Interviewer: What chemical problem does this site pose?

Designer: The target, an RNA-binding protein, mixes greasy helical patches with strands and loops rich in both kinds of charge. A nanobody has to cover the nonpolar parts without stranding polar groups away from water. Every structure and outcome here is a computer's prediction, and none is a measurement.

Interviewer: The target sequence is: MELVIKDRLYIPALLPKEGNFRQFNTKKEILRKIEITSEERECVGLKENQETKRIEWDTEKEVPLLIEFTSEEMNYLKQSFEKISDEQLPDDMWTVVEKIYNAIQDGKTE

The starting nanobody, numbered sequentially along its chain, is: QVQLQESGGGLVQAGGSLRLSCAASGGSISNLPVGWFRQAPGKEREFVAASSWIDGSTYYADSVRGRFTISRDNAKNTVYLEMNSLKPEDTAVYYCAALYGLNYDMADPGAYNFWGQGTQVTVSS

Backbone model:
């Protein structure tokens, strides 16, 4: 699945705060896989815009992260998104949820 | 998502100093803004200070500017709040919090997704 910087900034906010030990370890590995590196930060010019109060970067310079989640990690993501389906979130966060959920479902289509 | 634990609170006389620590576990603060908030009894939680991860920028509430200093040590996965010239009005439970997402309104508690349990600071006159 391909993730851009926007996805990788939003995913940690979309995951449960609590879980059993197996879920905690699965979450920790997902978060490790999506971490934005110092090299990526410099490449896209990540900055905080103090007038808009938003994090910004040059999307033309970013390279999508091609990432392979295990079946357990994909199932954890799917279940996490299902748990929050009734919550009030900004549309921009739901766009990230939809993208990832569809990518998980497309990977299962035969 | 990180788990946050505050420490270093206590009782101090007016004019004194304290250093609070916010130790993170279960994830790295290298890609996260971390902020300090405080809440006195019967009052709303208010912004104190925040540390950015991108360029080292720091943000302060006007009530603490010049007296408090926020710093971060990514190698120790810890954020600090150095509090000097303490006043009785600084008495509160102090919380650290981590911000995930794209809303970097550092002074808005609603922008922060993960919170510590808090540490009590009491400043006697």
């Amino acid at each position: 699945m391909e993730l851009v910087i926007k996805d990788r900034l939003y995913i940690p906010a979309l995951l449960p705060k609590e879980g059993n030990f197996r879920q905690f370890n699965t979450k920790k590995e997902i978060l490790r896989k999506i971490e934005i590196t110092s090299e990526e930060r410099e490449c896209v010019g990540l900055k905080e815009n103090q007038e808009t109060k938003r994090i910004e970067w040059d999307t033309e310079k970013e390279v999508p992260l091609l990432i392979e989640f295990t079946s357990e990690e994909m199932n954890y993501l799917k279940q996490s998104f299902e748990k929050i389906s009734d919550e009030q979130l900004p549309d921009d966060m739901w766009t990230v949820v939809e993208k990832i959920y569809n990518a998980i479902q497309d990977g299962k289509t035969e | 998502q990180v788990q946050l634990q505050e420490s270093g609170g206590g009782l101090v006389q007016a004019g004194g100093s304290l250093r609070l620590s916010c130790a993170a576990s279960g994830g790295s603060i290298s890609n996260l803004p971390v902020g300090w908030f405080r809440q006195a009894p019967g009052k709303e939680r208010e912004f104190v200070a925040a540390s950015s991860w991108i360029d080292g920028s720091t943000y302060y509430a006007d009530s603490v500017r010049g007296r408090f200093t926020i710093s971060r040590d990514n190698a120790k996965n810890t954020v600090y709040l150095e509090m000097n010239s303490l006043k009785p009005e600084d008495t509160a439970v102090y919380y650290c919090a981590a911000l995930y997402g794209l809303n970097y309104d550092m002074a808005d508690p609603g922008a922060y997704n993960f919170w510590g349990q808090g540490t009590q600071v009491t400043v006697s006159s």

What does S52->G + N103->G do, in CDR2 and CDR3?

Designer: The modelled interface improves greatly. Binder S52 gives up its hydrogen bond to target E48, while position 103, which only grazed target K53, now hydrogen-bonds through its backbone to target R54. The pose shifts, and binder Q1 moves from target K17 to E87. Glycine may let the loops settle against the strands, though I can't divide the credit. This becomes the parent, the design that later changes build on.

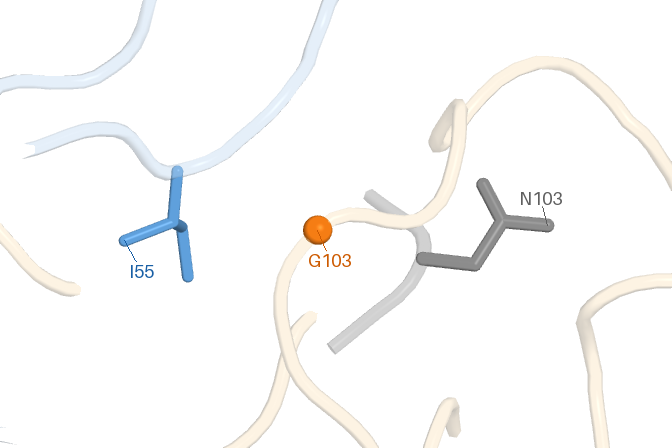
N103->G near target I55, with the old binder overlaid on the new pose; the old side chain is gray, the new one orange and target residues blue. The close-ups each come from a single predicted structure, whose polar contacts are dashed; the description keeps to bonds found in a majority of the models.

Interviewer: What about L102->E in CDR3?

Designer: It is predicted to be severely deleterious, and the parent stays. The leucine nestles against target K6, L9, Y10, I55 and W57, whereas the glutamate version has no reliable docking arrangement. Burying a charge in that largely nonpolar pocket is probably too costly, even with a lysine nearby.

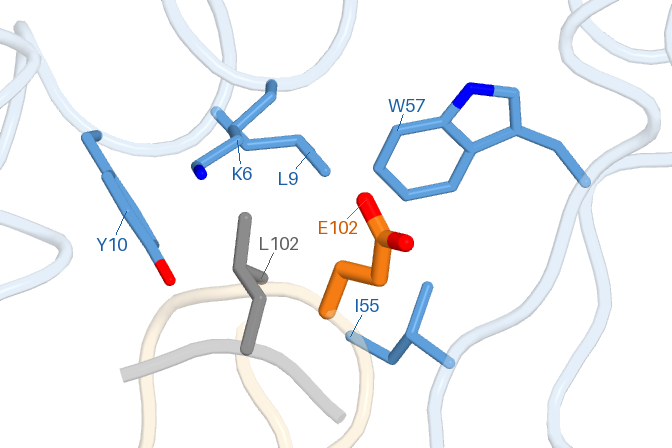
L102->E with target K6, L9, Y10, I55 and W57.

Interviewer: And G27->R in CDR1?

Designer: That design is predicted to bind more tightly. The glycine merely brushed target K17, but arginine forms a salt bridge with target E87. Its length and positive charge seem well suited to reaching that acidic loop residue. R27 joins the parent.

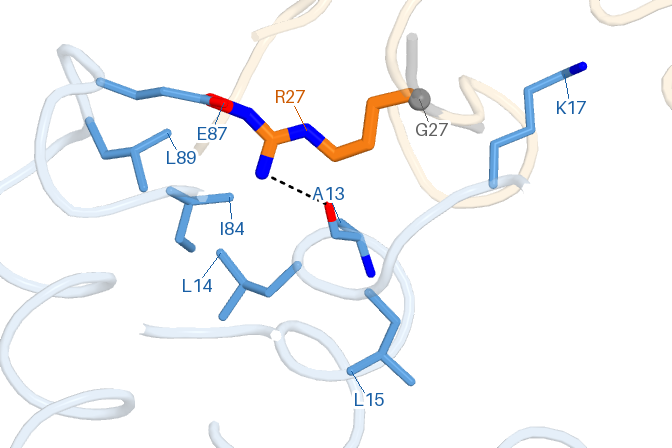
G27->R with target A13, K17, E87 and their neighbours.

Interviewer: How does G26->L + N31->H + G101->H + M106->E fare, across CDR1 and CDR3?

Designer: The modelled interface deteriorates sharply, so none is kept. In the parent, both glycines lie lightly against the target, N31 rests on target P12, and M106 packs against target K53 and I55. The variant can't be placed with any certainty. Crowding at the glycines or a charge replacing methionine could be responsible.

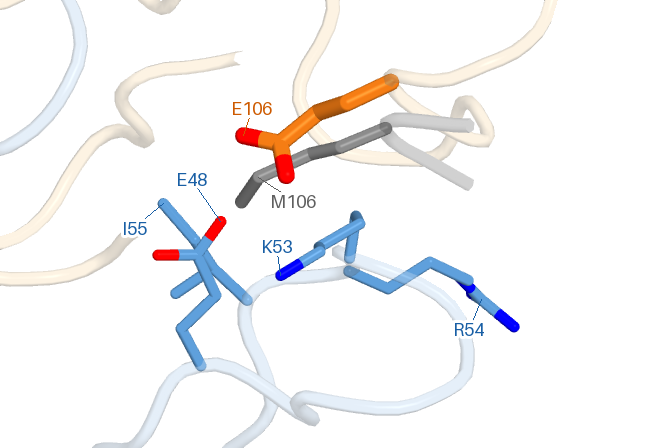
M106->E with target E48, K53, R54 and I55.

Interviewer: What happens with S28->D in CDR1?

Designer: It is predicted to be neutral, and the parent is unchanged. Serine hardly reached target K17, while aspartate lies against it and forms a salt bridge. An exposed ion pair may only just repay the water it displaces.

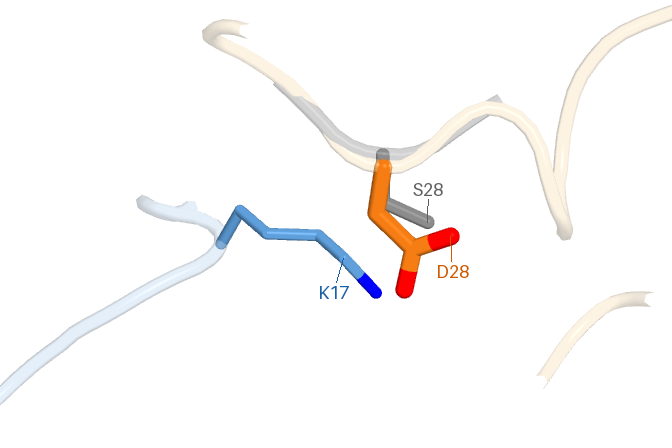
S28->D beside target K17.

Interviewer: Take N31->S + G52->S + Y59->H + Y104->F, which spans all three CDRs.

Designer: The set is computed to be strongly unfavorable and is dropped. No dependable pose emerges. In the parent, binder Y59 hydrogen-bonds to the backbone of target N49 and leans on Q50 and K53, and binder N31 covers target P12, while G52 and Y104 make only glancing contact. Shorter side chains at 31 and 59 might lose their reach, but no change is isolated.

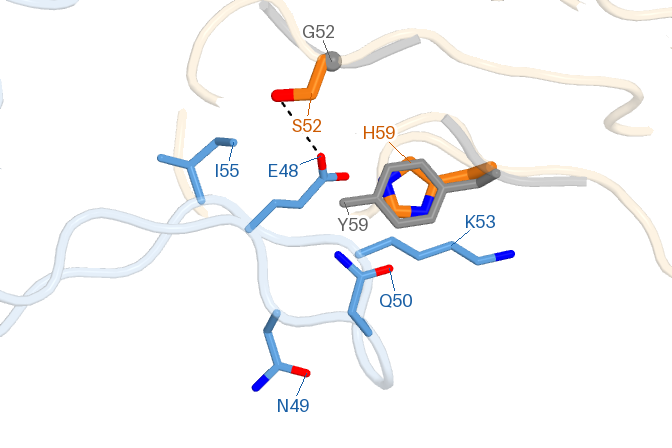
Y59->H and G52->S with target E48, N49, Q50, K53 and I55.

Interviewer: What about S28->D + N31->Y in CDR1?

Designer: The modelled interface improves, and both enter the parent. D28 again pairs with target K17. Where the asparagine covered only target P12, tyrosine spreads over P12 and A13, a small nonpolar helix surface that suits a flat ring. Since D28 alone is predicted to be neutral, tyrosine probably supplies the gain, although they may cooperate.

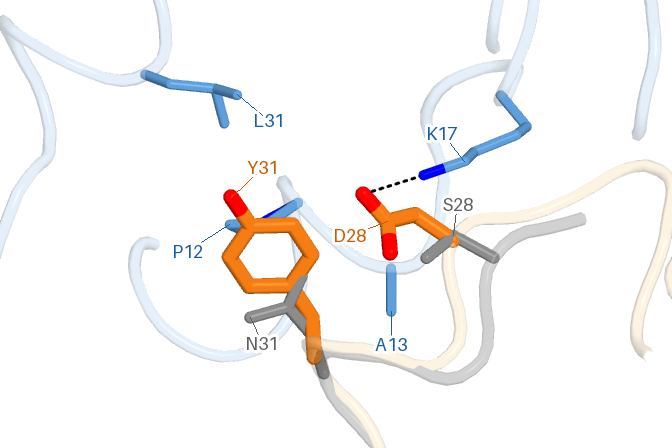
N31->Y and S28->D with target P12, A13, K17 and L31.

Interviewer: And Y100->L + G101->N + D105->N + G110->N, all in CDR3?

Designer: Together they are predicted to be beneficial, giving a new parent. Leucine keeps the tyrosine's packing on target P90 and M93 but lets go of L89. Binder N101 now rests on target P90 and N105 on target R54, where their predecessors made only faint contacts. Position 110 has no lasting contact either way. A closer fit along the loop may explain the gain, but I can't assign it to one change.

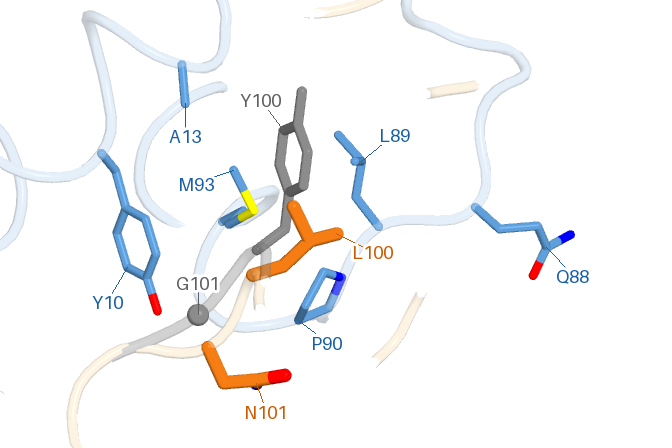
Y100->L and G101->N with target Y10, L89, P90, M93 and their neighbours.

Interviewer: What does Y104->D do in the same loop?

Designer: It is predicted to be harmless but no help, so the parent keeps tyrosine. Both side chains just skim target K53 and R54, and the acid finds no salt bridge with either. Binder L102 loses contact with target I55, at no evident cost.

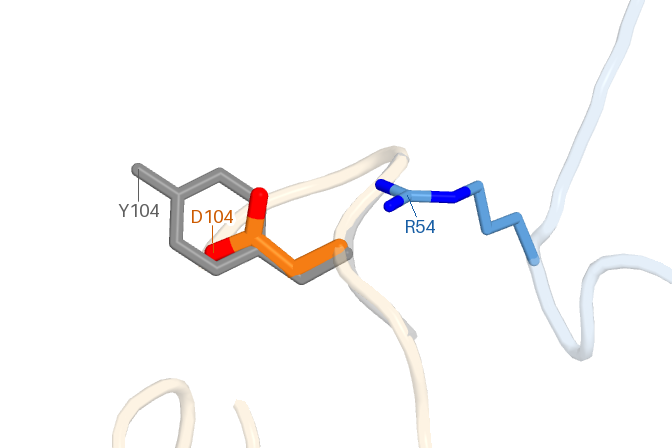
Y104->D beside target R54.

Interviewer: How about R27->P + S57->D + L100->I + L102->E, touching every CDR?

Designer: This design is predicted to bind far more weakly and is discarded. Proline forfeits the arginine's salt bridge to target E87 and hydrogen bond to the A13 backbone. Binder D57 sits near target E48, and binder E102 leaves the pocket for target D92, so acids face acids. Isoleucine loses the leucine's packing on target P90 and M93. Any could contribute, though E102 alone is already predicted to be very harmful.

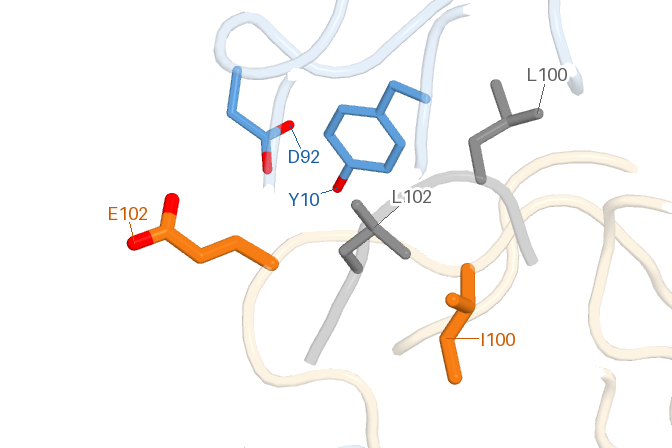
L102->E and L100->I with target Y10 and D92, the old binder overlaid on the new pose.

Interviewer: What of D28->N in CDR1 + S57->A in CDR2?

Designer: The modelled interface is essentially unchanged, and the parent stands. Asparagine still lies on target K17, without the salt bridge. Alanine loses the serine's hydrogen bond to target Q50 but keeps the backbone bond and packing with E48. Both lost interactions look dispensable.

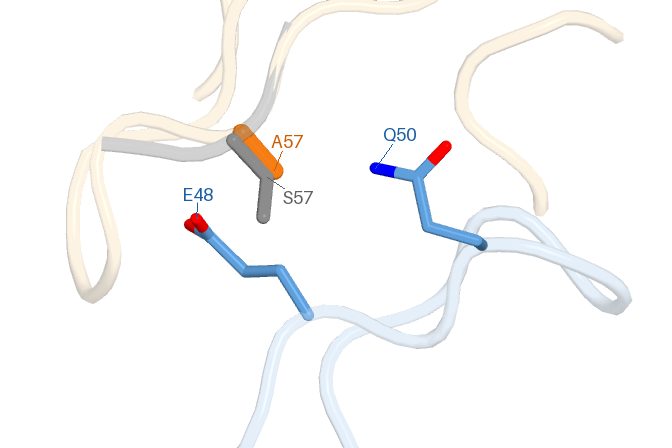
S57->A with target E48 and Q50.

Interviewer: And L102->H + Y104->R in CDR3?

Designer: The pair is computed to be unfavorable and isn't adopted. Histidine keeps the backbone bond to target Y10 and touches K6 and W57, but loses the leucine's packing on L9 and I55. Arginine, like tyrosine, only brushes target K53 and R54. I suspect a polar ring fits the pocket poorly, though extra positive charge near those basic residues could also matter.

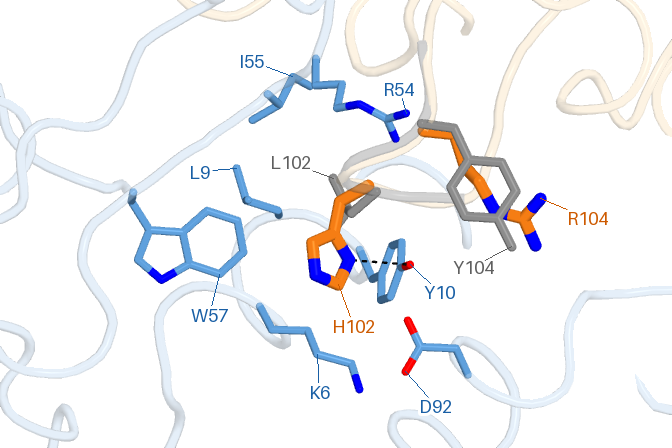
L102->H and Y104->R with target L9, Y10, R54, I55, W57 and their neighbours.

Interviewer: Consider D28->M + Y31->H + D55->L + L100->V, spread over the CDRs.

Designer: The modelled interface deteriorates badly, so the parent remains. Methionine trades the salt bridge for packing on target K17 and K27, and histidine covers target P12 but no longer A13. Binder L55 removes a like-charge pairing with target E48, yet loses a hydrogen bond to its backbone. Valine still reaches target P90 and M93. These contacts don't fully explain so large a drop.

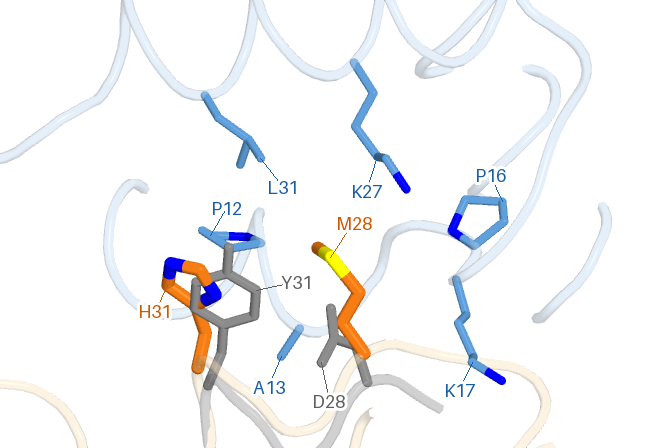
D28->M and Y31->H with target P12, A13, K17, K27 and their neighbours.

Interviewer: What about R27->H + S57->L + M106->E + F114->Y, again in all three loops?

Designer: They are predicted to be very harmful, and none carries forward. Histidine hydrogen-bonds to target E87 in place of the salt bridge. Leucine still touches target E48 and Q50 but loses the hydrogen bonds to them. Glutamate gives up the methionine's packing on target R54 and I55 and brings its charge near E48. Position 114 stays peripheral. Repulsion and lost polar contacts plausibly add up.

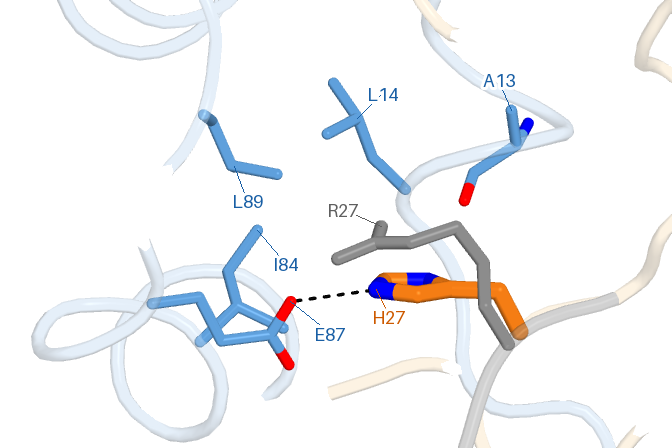
R27->H with target A13, L14, I84, E87 and L89.

Interviewer: How does R27->Y + G52->T + D55->E + L102->I turn out?

Designer: Much weaker binding is predicted, and the parent is retained. In CDR1, tyrosine loses the arginine's bonds to target E87 and A13. In CDR2, threonine gains a hydrogen bond to target E48, and glutamate mirrors the aspartate's contacts. In CDR3, isoleucine touches target Y10 and W57 but leaves K6, L9 and I55. The pocket may care about branching as well as greasiness, though the lost salt bridge clouds that inference.

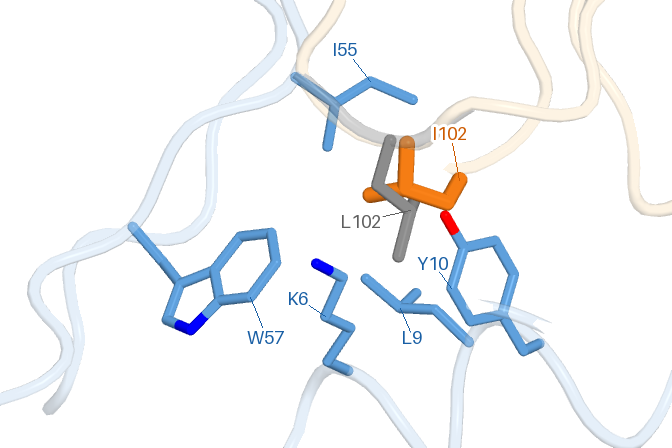
L102->I with target K6, L9, Y10, I55 and W57.

Interviewer: And Y31->R in CDR1 + G103->S in CDR3?

Designer: The pair is predicted to be deleterious and is left out. Arginine touches target P12 but loses the tyrosine's contact with A13. Serine keeps the backbone bond to target R54 and adds one to the I55 backbone, yet binder L102 and N105 lose packing on target I55 and R54, respectively. Either the missing ring or a nudged loop could account for it.

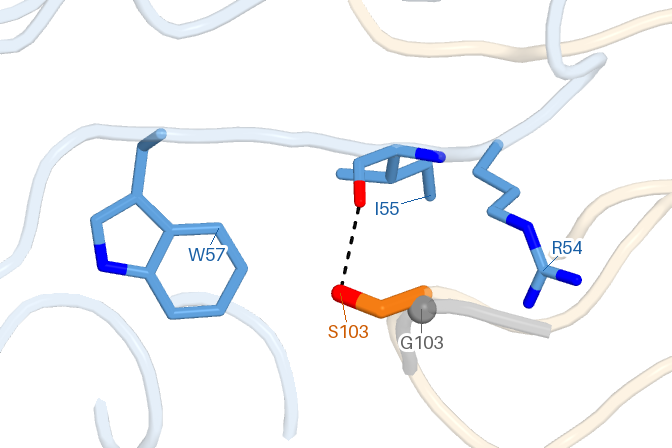
G103->S with target R54, I55 and W57.

Interviewer: Which design comes out best overall?

Designer: The one carrying G27->R + S28->D + N31->Y + S52->G + Y100->L + G101->N + N103->G + D105->N + G110->N. It has a confidently modelled interface and is predicted to bind far more tightly than the start.

Its sequence is: QVQLQESGGGLVQAGGSLRLSCAASGRDISYLPVGWFRQAPGKEREFVAASGWIDGSTYYADSVRGRFTISRDNAKNTVYLEMNSLKPEDTAVYYCAALLNLGYNMADPNAYNFWGQGTQVTVSS

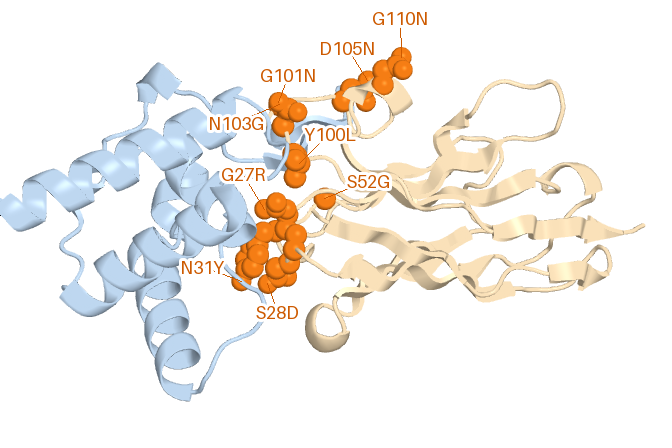
The whole final complex, with the target pale blue, the binder pale orange and side chains that differ from the start as orange spheres.

Interviewer: So what does this target want from a binder?

Designer: The predictions favor leucine at binder 102, in the pocket around target L9 and Y10, arginine at 27 for target E87, and tyrosine at 31 over target P12 and A13. With less certainty about individual contributions, they favor glycines at 52 and 103, leucine at 100 against target P90 and M93, asparagines at 101 and 105, and methionine at 106 on target I55. Backbone hydrogen bonds fasten CDR2 to target E48 and CDR3 to target K53 and R54. Binder 28 and 104 look more forgiving. The clearest thing to avoid is an acid at 102. New acids near target E48, and replacements for R27 or Y31, also look risky, although those appear only alongside other changes.